Designing a minibinder against serine acetyltransferase

Our target is serine acetyltransferase from Bacteroides caccae, or possibly a single domain of it. The site is a surface of strands and loops, where hydrophobic side chains lie among glycines and charged residues.

Here is the target sequence: MKLNIDIPLNVCGYGLRIRHLSGGGGILLNARKIGNYCSFNSGVLLGNKDDNSKKPILGERVSFGPSAKAFGDIVIEDDVFVAPGAIVTKSVSKSQIVGGIPAKLLKNK

And here is the starting binder, a helical protein of 75 residues: SLSAEEVIEEGEELVKENAGNLSEEHLEIAEIVIDFFKSNVSEDMSEEELEYLLSEIMDTLGRVFEQSKAEKAAQ

Predicted starting complex, target first:
């Protein structure tokens, strides 16, 4: 299976890192904005809710573990880590580690 | 060949079949996932792109169902 990576260049800051894709699945980053130094593993999906105007906004140094996903018009603030497999549907405050379905606070960094 | 409309209908039916077993919170997430799929599938997608998106959506729905079941069992 060929990996698919769809990254909108006009909304992503510099220092983007795509981590190990050996787990299969592609990466789709349909976001309104992605800050600098963000990191995404395989299977990550950032997507709209309802219509295409409702897309995530990511701050700086946000990291998504394998298969983690975020949907809707939400803000994921700086230095957040989204644990593997988590599904984020609500905004996340800076420097938090969130996980689960729906994603909830696991701990502060 | 796989049509986007047929896949959307299958996803919607799967959510409907599981709705009675989902918490309200997880049903809402399942509906968000379906709405994302509907918004992002188009006639212009290659078969490979459609298969990838479908695979991710169905896997995501499965995880939502499993999580809801696990939480009910823990309560």
């Amino acid at each position: 299976m060929k990996l698919n990576i769809d990254i909108p260049l006009n909304v992503c800051g510099y220092g983007l890192r795509i981590r190990h894709l050996s787990g299969g699945g592609g990466i789709l980053l349909n976001a309104r904005k992605i800050g600098n130094y963000c990191s995404f593993n395989s299977g990550v999906l950032l997507g709209n809710k309802d219509d295409n105007s409702k897309k995530p906004i990511l701050g700086e140094r946000v990291s998504f573990g394998p298969s983690a996903k975020a949907f809707g018009d939400i803000v994921i603030e700086d230095d957040v880590f989204v644990a593997p497999g988590a599904i984020v549907t609500k905004s996340v405050s800076k420097s938090q580690i969130v996980g689960g379905i729906p994603a909830k606070l696991l701990k502060n960094k | 060949s796989l049509s986007a409309e047929e896949v959307i209908e299958e996803g919607e039916e799967l959510v409907k079949e599981n709705a009675g077993n989902l918490s309200e919170e997880h049903l809402e997430i399942a509906e968000i996932v379906i709405d994302f799929f509907k918004s992002n599938v188009s006639e212009d997608m290659s078969e490979e792109e459609l298969e990838y998106l479908l695979s991710e959506i169905m896997d995501t729905l499965g995880r939502v169902f499993e999580q809801s079941k696990a939480e009910k069992a823990a309560q």

Every structure and outcome we discuss is a computed prediction, and none is a laboratory measurement.

The binder meets the target with its second and third helices. Each variant is made from the best design so far and compared with it.

We begin with E48D, in the third helix, where the binder's Glu48 has no stable contact with the target. The variant performs about the same in silico. Aspartate finds no partner either, so the shortening probably matters little, and we keep the starting design.

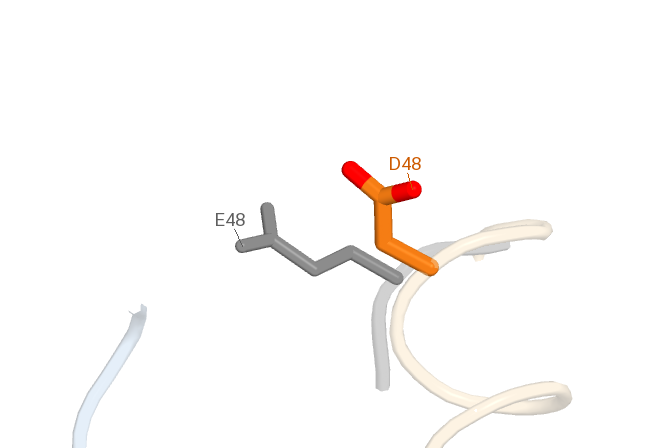
The E48D replacement, with the old side chain in gray and the new in orange; target residues, blue in these close-ups, are here too distant to be drawn. Each close-up shows one of several predicted models, with close polar atoms joined by dashes; the description keeps to bonds found in a majority of the models.

Next come N40E and E56M. The binder's Asn40, in the second helix, hydrogen bonds to the target's Asn30 and Asn48, while Glu56, in the third, forms a salt bridge with the target's Lys69. This pair outperforms the start in silico by a wide margin and is carried forward. Glu40 pairs with the target's Arg17 and rests on Leu28, and Met56 lies against the target's Gly43, Leu45 and Lys69. The binder also shifts, reaching the target's Arg19 and Leu21. A new charge pair and better hydrophobic cover could both help, but we cannot divide the credit.

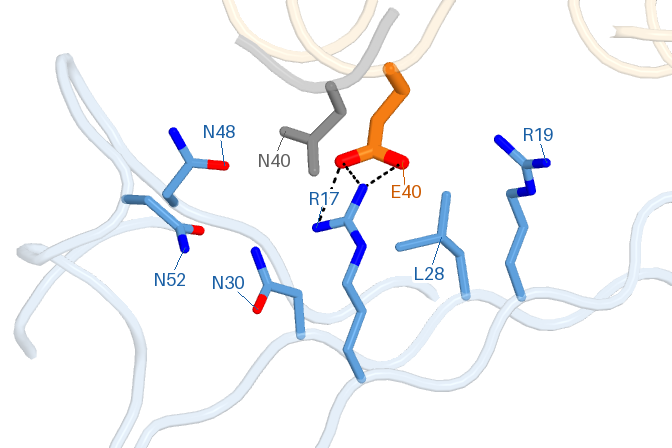
N40E, with target residues including Arg17, Leu28, Asn30 and Asn48.

Now consider E28W, in the second helix, where Glu28 only grazes the target's Lys49. In silico, it underperforms the best design so far. Tryptophan merely brushes the target's Lys49 and Thr89, which suggests that its large ring finds little to bury itself against.

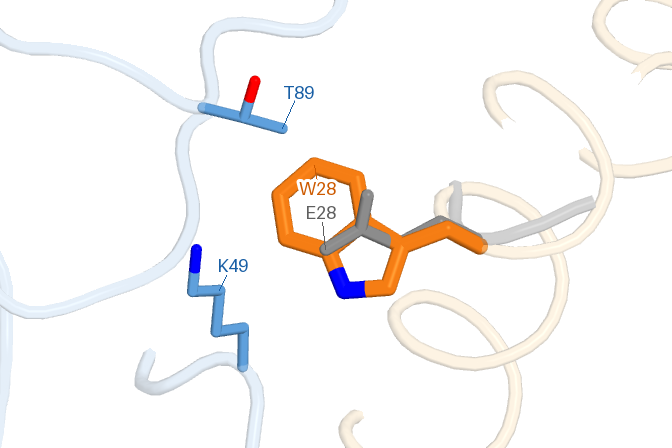
E28W beside the target's Lys49 and Thr89.

H26G and E40A both fall in the second helix. His26 hydrogen bonds to the backbone of the target's Ile101 and leans on Ile101 and Pro102, while Glu40 holds the target's Arg17 and Leu28. The variant underperforms badly in silico. Neither small residue keeps a stable contact, and the binder shifts, letting go of the target's Arg19 and Leu21. Losing either anchor could explain this, and glycine may also loosen the helix.

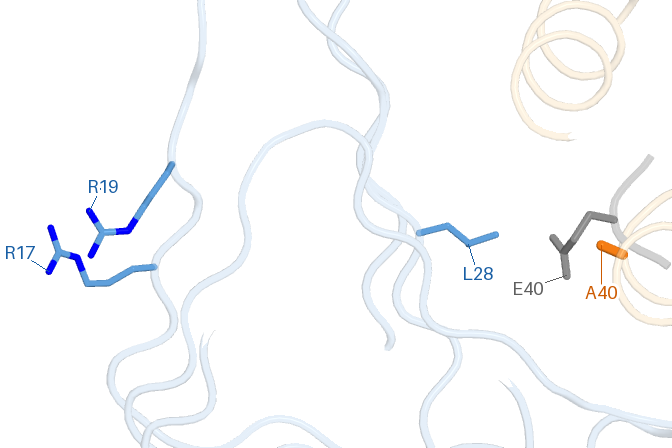
E40A, with the target's Arg17, Arg19 and Leu28.

What about F36S with E40Y? The binder's Phe36, in the second helix, covers the target's Leu28, Leu45, Gly47 and Phe71, a turn away from Glu40 and its salt bridge. Together the replacements underperform in silico. Ser36 hydrogen bonds to the backbone of the target's Asn48, but of the old patch it retains only Phe71. Tyr40 stays on the target's Leu28 and hydrogen bonds to Asp6. These new bonds apparently do not repay the lost hydrophobic cover and charge pair.

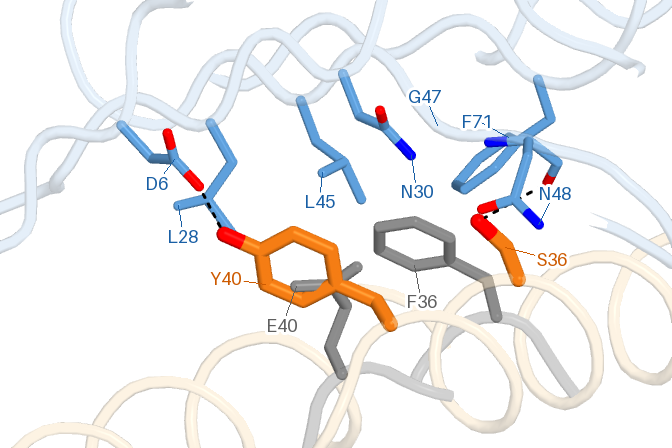
F36S and E40Y among target residues including Asp6, Leu28, Leu45, Asn48 and Phe71.

Another variant combines F36V with V64Y. Phe36 sits on the patch we just met, and Val64, in the third helix, lightly touches the target's Ile87 and Ile101. This one underperforms severely in silico. The complex cannot be placed reliably, so we have no new contacts to read. Valine may be too small for the patch, or tyrosine too bulky for its position.

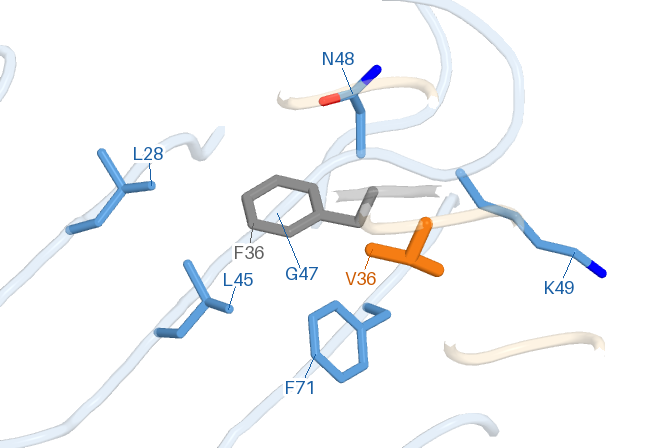
F36V, with target residues including Leu28, Leu45, Gly47 and Phe71.

We move along the chain to D44E and E49P. Asp44, in the loop between the two helices, grazes the target's Arg19, and Glu49, early in the third helix, rests on the target's Leu21. In silico the pair underperforms by a large margin. Neither new residue holds a contact. The salt bridge to the target's Arg17 disappears, as does the packing of the binder's Met45 and Tyr52 on the target's Arg19 and Leu21. Proline, which lacks a backbone amide hydrogen, may distort this corner, though it is not tested alone.

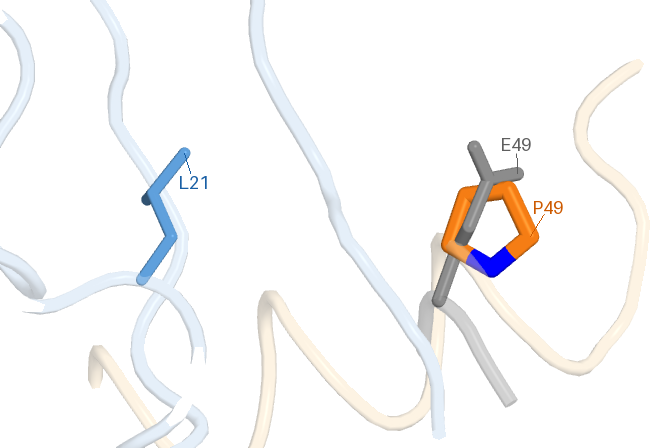
E49P near the target's Leu21.

Take E28V with E40W. Glu28 skims the target's Lys49, and Glu40 engages the target's Arg17 and Leu28. The result strongly underperforms in silico. Val28 has no stable partner, and Trp40 keeps Leu28 but cannot form the salt bridge. Packing on the target's Arg19 and Leu21 is lost as well, so bulk seems a poor substitute for the acid, although Val28 may share the blame.

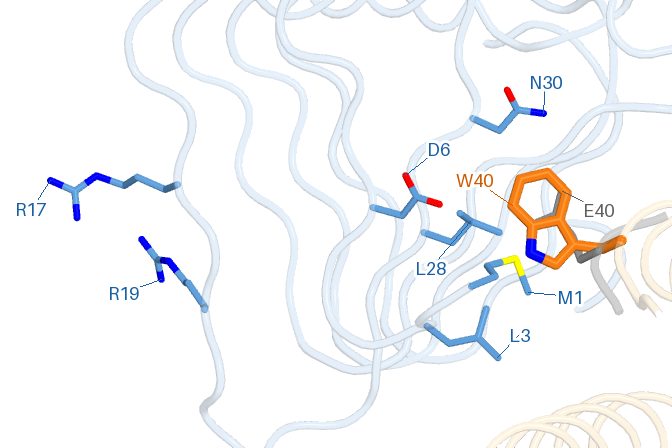
E40W, with target residues including Arg17, Arg19, Leu28 and Asn30.

V33W replaces a second-helix valine that lies against the target's Phe71. In silico, this single replacement greatly underperforms. No dependable arrangement of the complex emerges, so contacts cannot tell us why; a reasonable guess is that tryptophan does not fit where valine does.

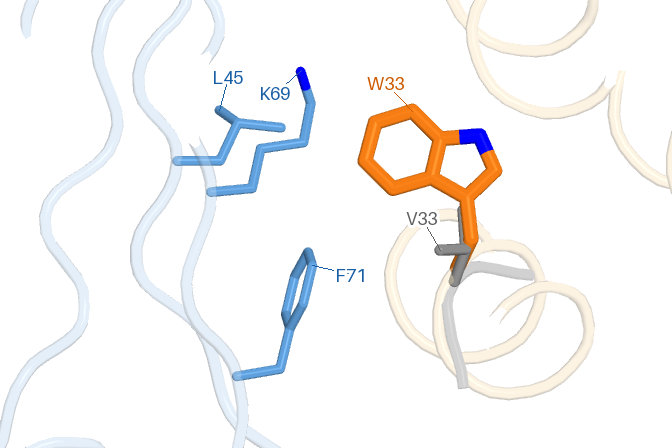
V33W, with the target's Leu45, Lys69 and Phe71.

On the same helix we have D35N. Asp35 has no stable contact in the best design so far, though in the starting design it lies near the target's Asp50. The variant outperforms in silico, and we carry it forward. Asn35 settles against Asp50, the binder's Phe36 adds the target's Leu46, and Glu40 gains a hydrogen bond to the target's Asn30. The likely reason is that a neutral amide of similar size avoids repulsion between two acids.

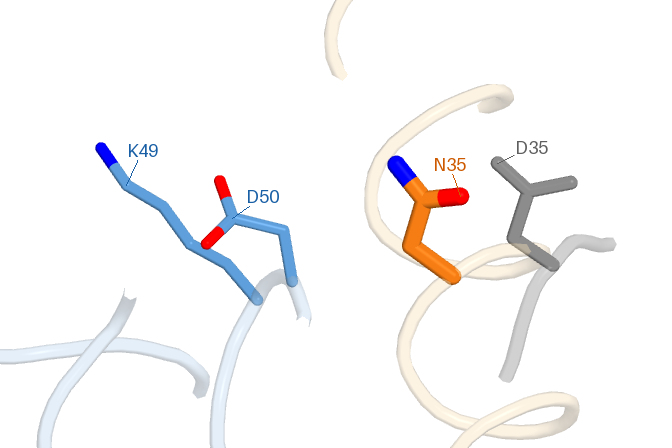
D35N beside the target's Lys49 and Asp50.

Then come H26I and L53M. His26 holds the target's Ile101 by packing and a backbone hydrogen bond, while Leu53, in the third helix, just reaches the target's Leu28. The combination underperforms in silico. Met53 gains the target's Leu21, but Ile26 hardly meets Ile101, and the binder's Ile29 loses that residue too. Isoleucine's side chain cannot hydrogen bond, and the loss plausibly outweighs anything methionine adds.

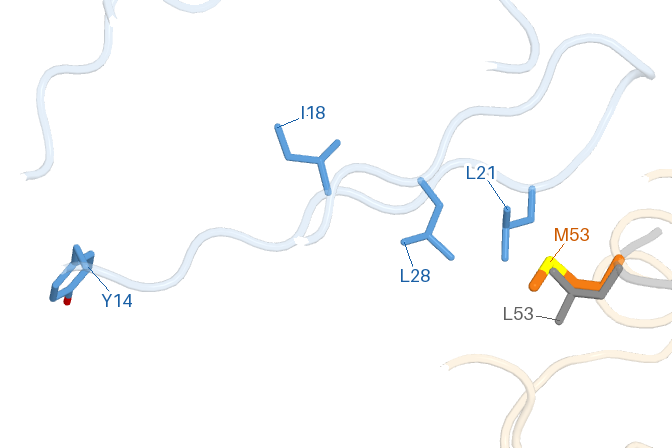
L53M, with the target's Tyr14, Ile18, Leu21 and Leu28.

With E48S we return to the binder's Glu48, still without a stable partner. In silico the variant is level with the best design so far. Serine makes no lasting contact either, consistent with a tolerant position in this arrangement, and glutamate stays.

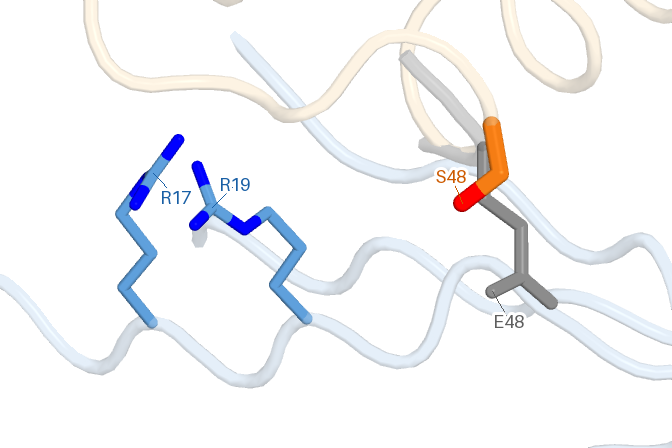
E48S, with the target's Arg17 and Arg19.

Now pair E40L with E48D. At this stage Glu40 touches the target's Leu28 and hydrogen bonds to Asn30, while the binder's Glu48 remains free. This variant underperforms heavily in silico. Leu40 keeps only Leu28, Asp48 finds no partner, and the binder shifts, losing contact with the target's Asp50, Leu46 and Gly43. Since E48D alone makes little difference in the starting design, the loss of the polar group at position 40 is the likelier cause.

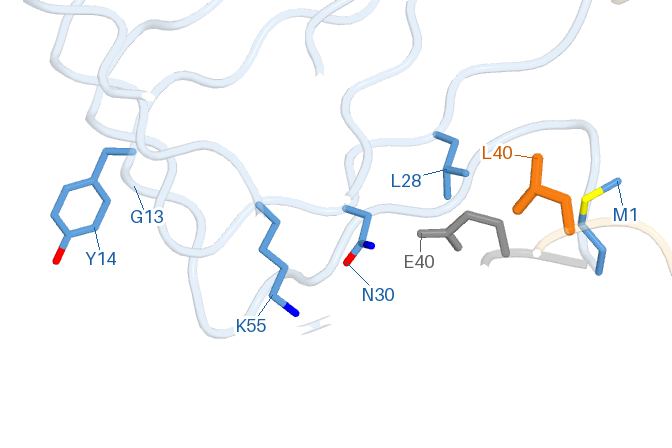
E40L, with target residues including Leu28 and Asn30.

I29V trims a second-helix isoleucine that nestles against the target's Ile87, Ile101 and Pro102. Performance in silico is essentially unchanged, so Ile29 is retained. Valine gives up Ile101 but keeps Ile87 and Pro102, and the binder's Glu25 regains a salt bridge to the target's Lys104. Small gains and losses across the interface seem to cancel.

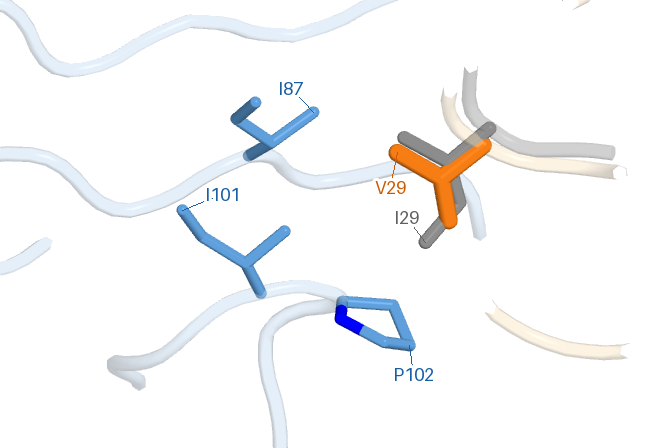
I29V, with the target's Ile87, Ile101 and Pro102.

Y52T and L53M alter neighbors in the third helix. Tyr52 lies over the target's Gly25 and Gly26, hydrogen bonding to the Gly26 backbone, and Leu53 grazes the target's Leu28. In silico the pair outperforms the best design so far and takes its place. Thr52 touches the target's Leu21 and hydrogen bonds to its backbone, while Met53 spans Leu21 and Leu28. The binder's Met45 also reaches Leu21, and its Glu48 now bonds to the backbone of the target's Gly23. A closer fit around this loop probably explains the gain. Because L53M also appears in a variant that underperforms, we cannot say that it helps alone.

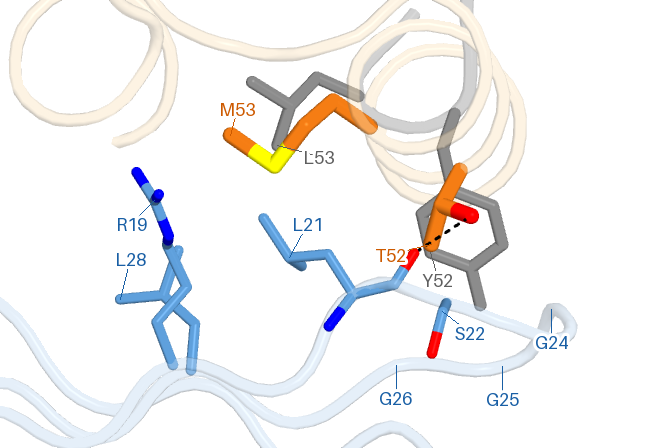
Y52T and L53M, with target residues including Leu21, Gly25, Gly26 and Leu28.

Consider E40K with E49I. Here Glu40 pairs with the target's Arg17 and contacts Leu28 and Asn30, while Glu49 pairs with the target's Arg19 and rests on Leu21. The variant underperforms in silico. The binder shifts, leaving Lys40 only brushing the target's Asn30, Asn48 and Asn52, and Ile49 only brushing the target's Asn4. Both salt bridges are gone, and the arginines may repel the lysine.

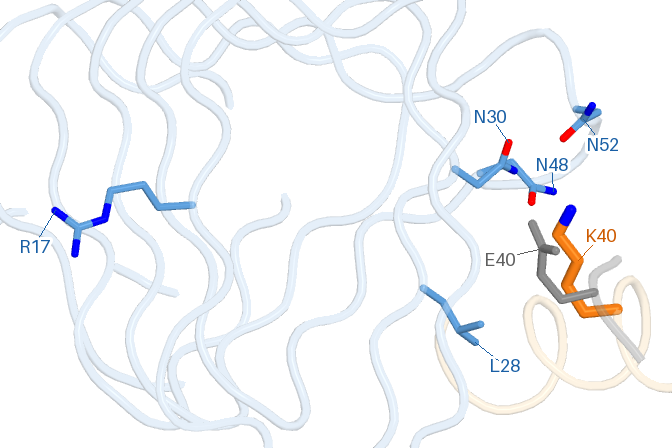
E40K, with the target's Arg17, Leu28, Asn30, Asn48 and Asn52.

The best design overall therefore carries D35N, N40E, Y52T, L53M and E56M. It far outperforms the start in silico, and its interface is predicted with confidence.

Here is its sequence: SLSAEEVIEEGEELVKENAGNLSEEHLEIAEIVINFFKSEVSEDMSEEELETMLSMIMDTLGRVFEQSKAEKAAQ

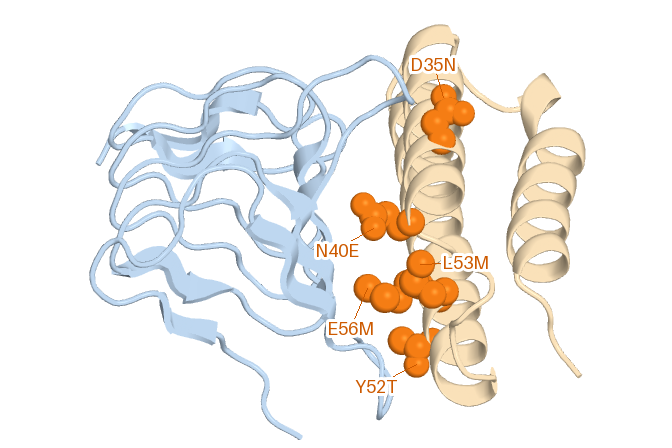
The whole final complex, with the target in pale blue, the binder in pale orange, and side chains that differ from the start as orange spheres.

So what does this target want? Along the binder's second helix, the predictions favor an aromatic ring at position 36, covering the target's Leu28, Leu45 and Phe71. They favor histidine at 26, bonded to the backbone of the target's Ile101, and isoleucine or valine at 29. Position 35 does better as a neutral amide than as an acid beside the target's Asp50, and the best designs have glutamate at 40, within reach of the target's Arg17 and Asn30.

Along the third helix, they favor glutamate at 49 facing the target's Arg19, threonine and methionine together at 52 and 53 around the target's Leu21, and methionine at 56 over the target's Leu45. Many of these preferences rest on paired replacements, so they are best read as combinations. The predictions argue against tryptophan at binder positions 28 and 33 and, less directly, against proline at 49, a small residue at 36, or giving up the polar contacts at 26 and 40.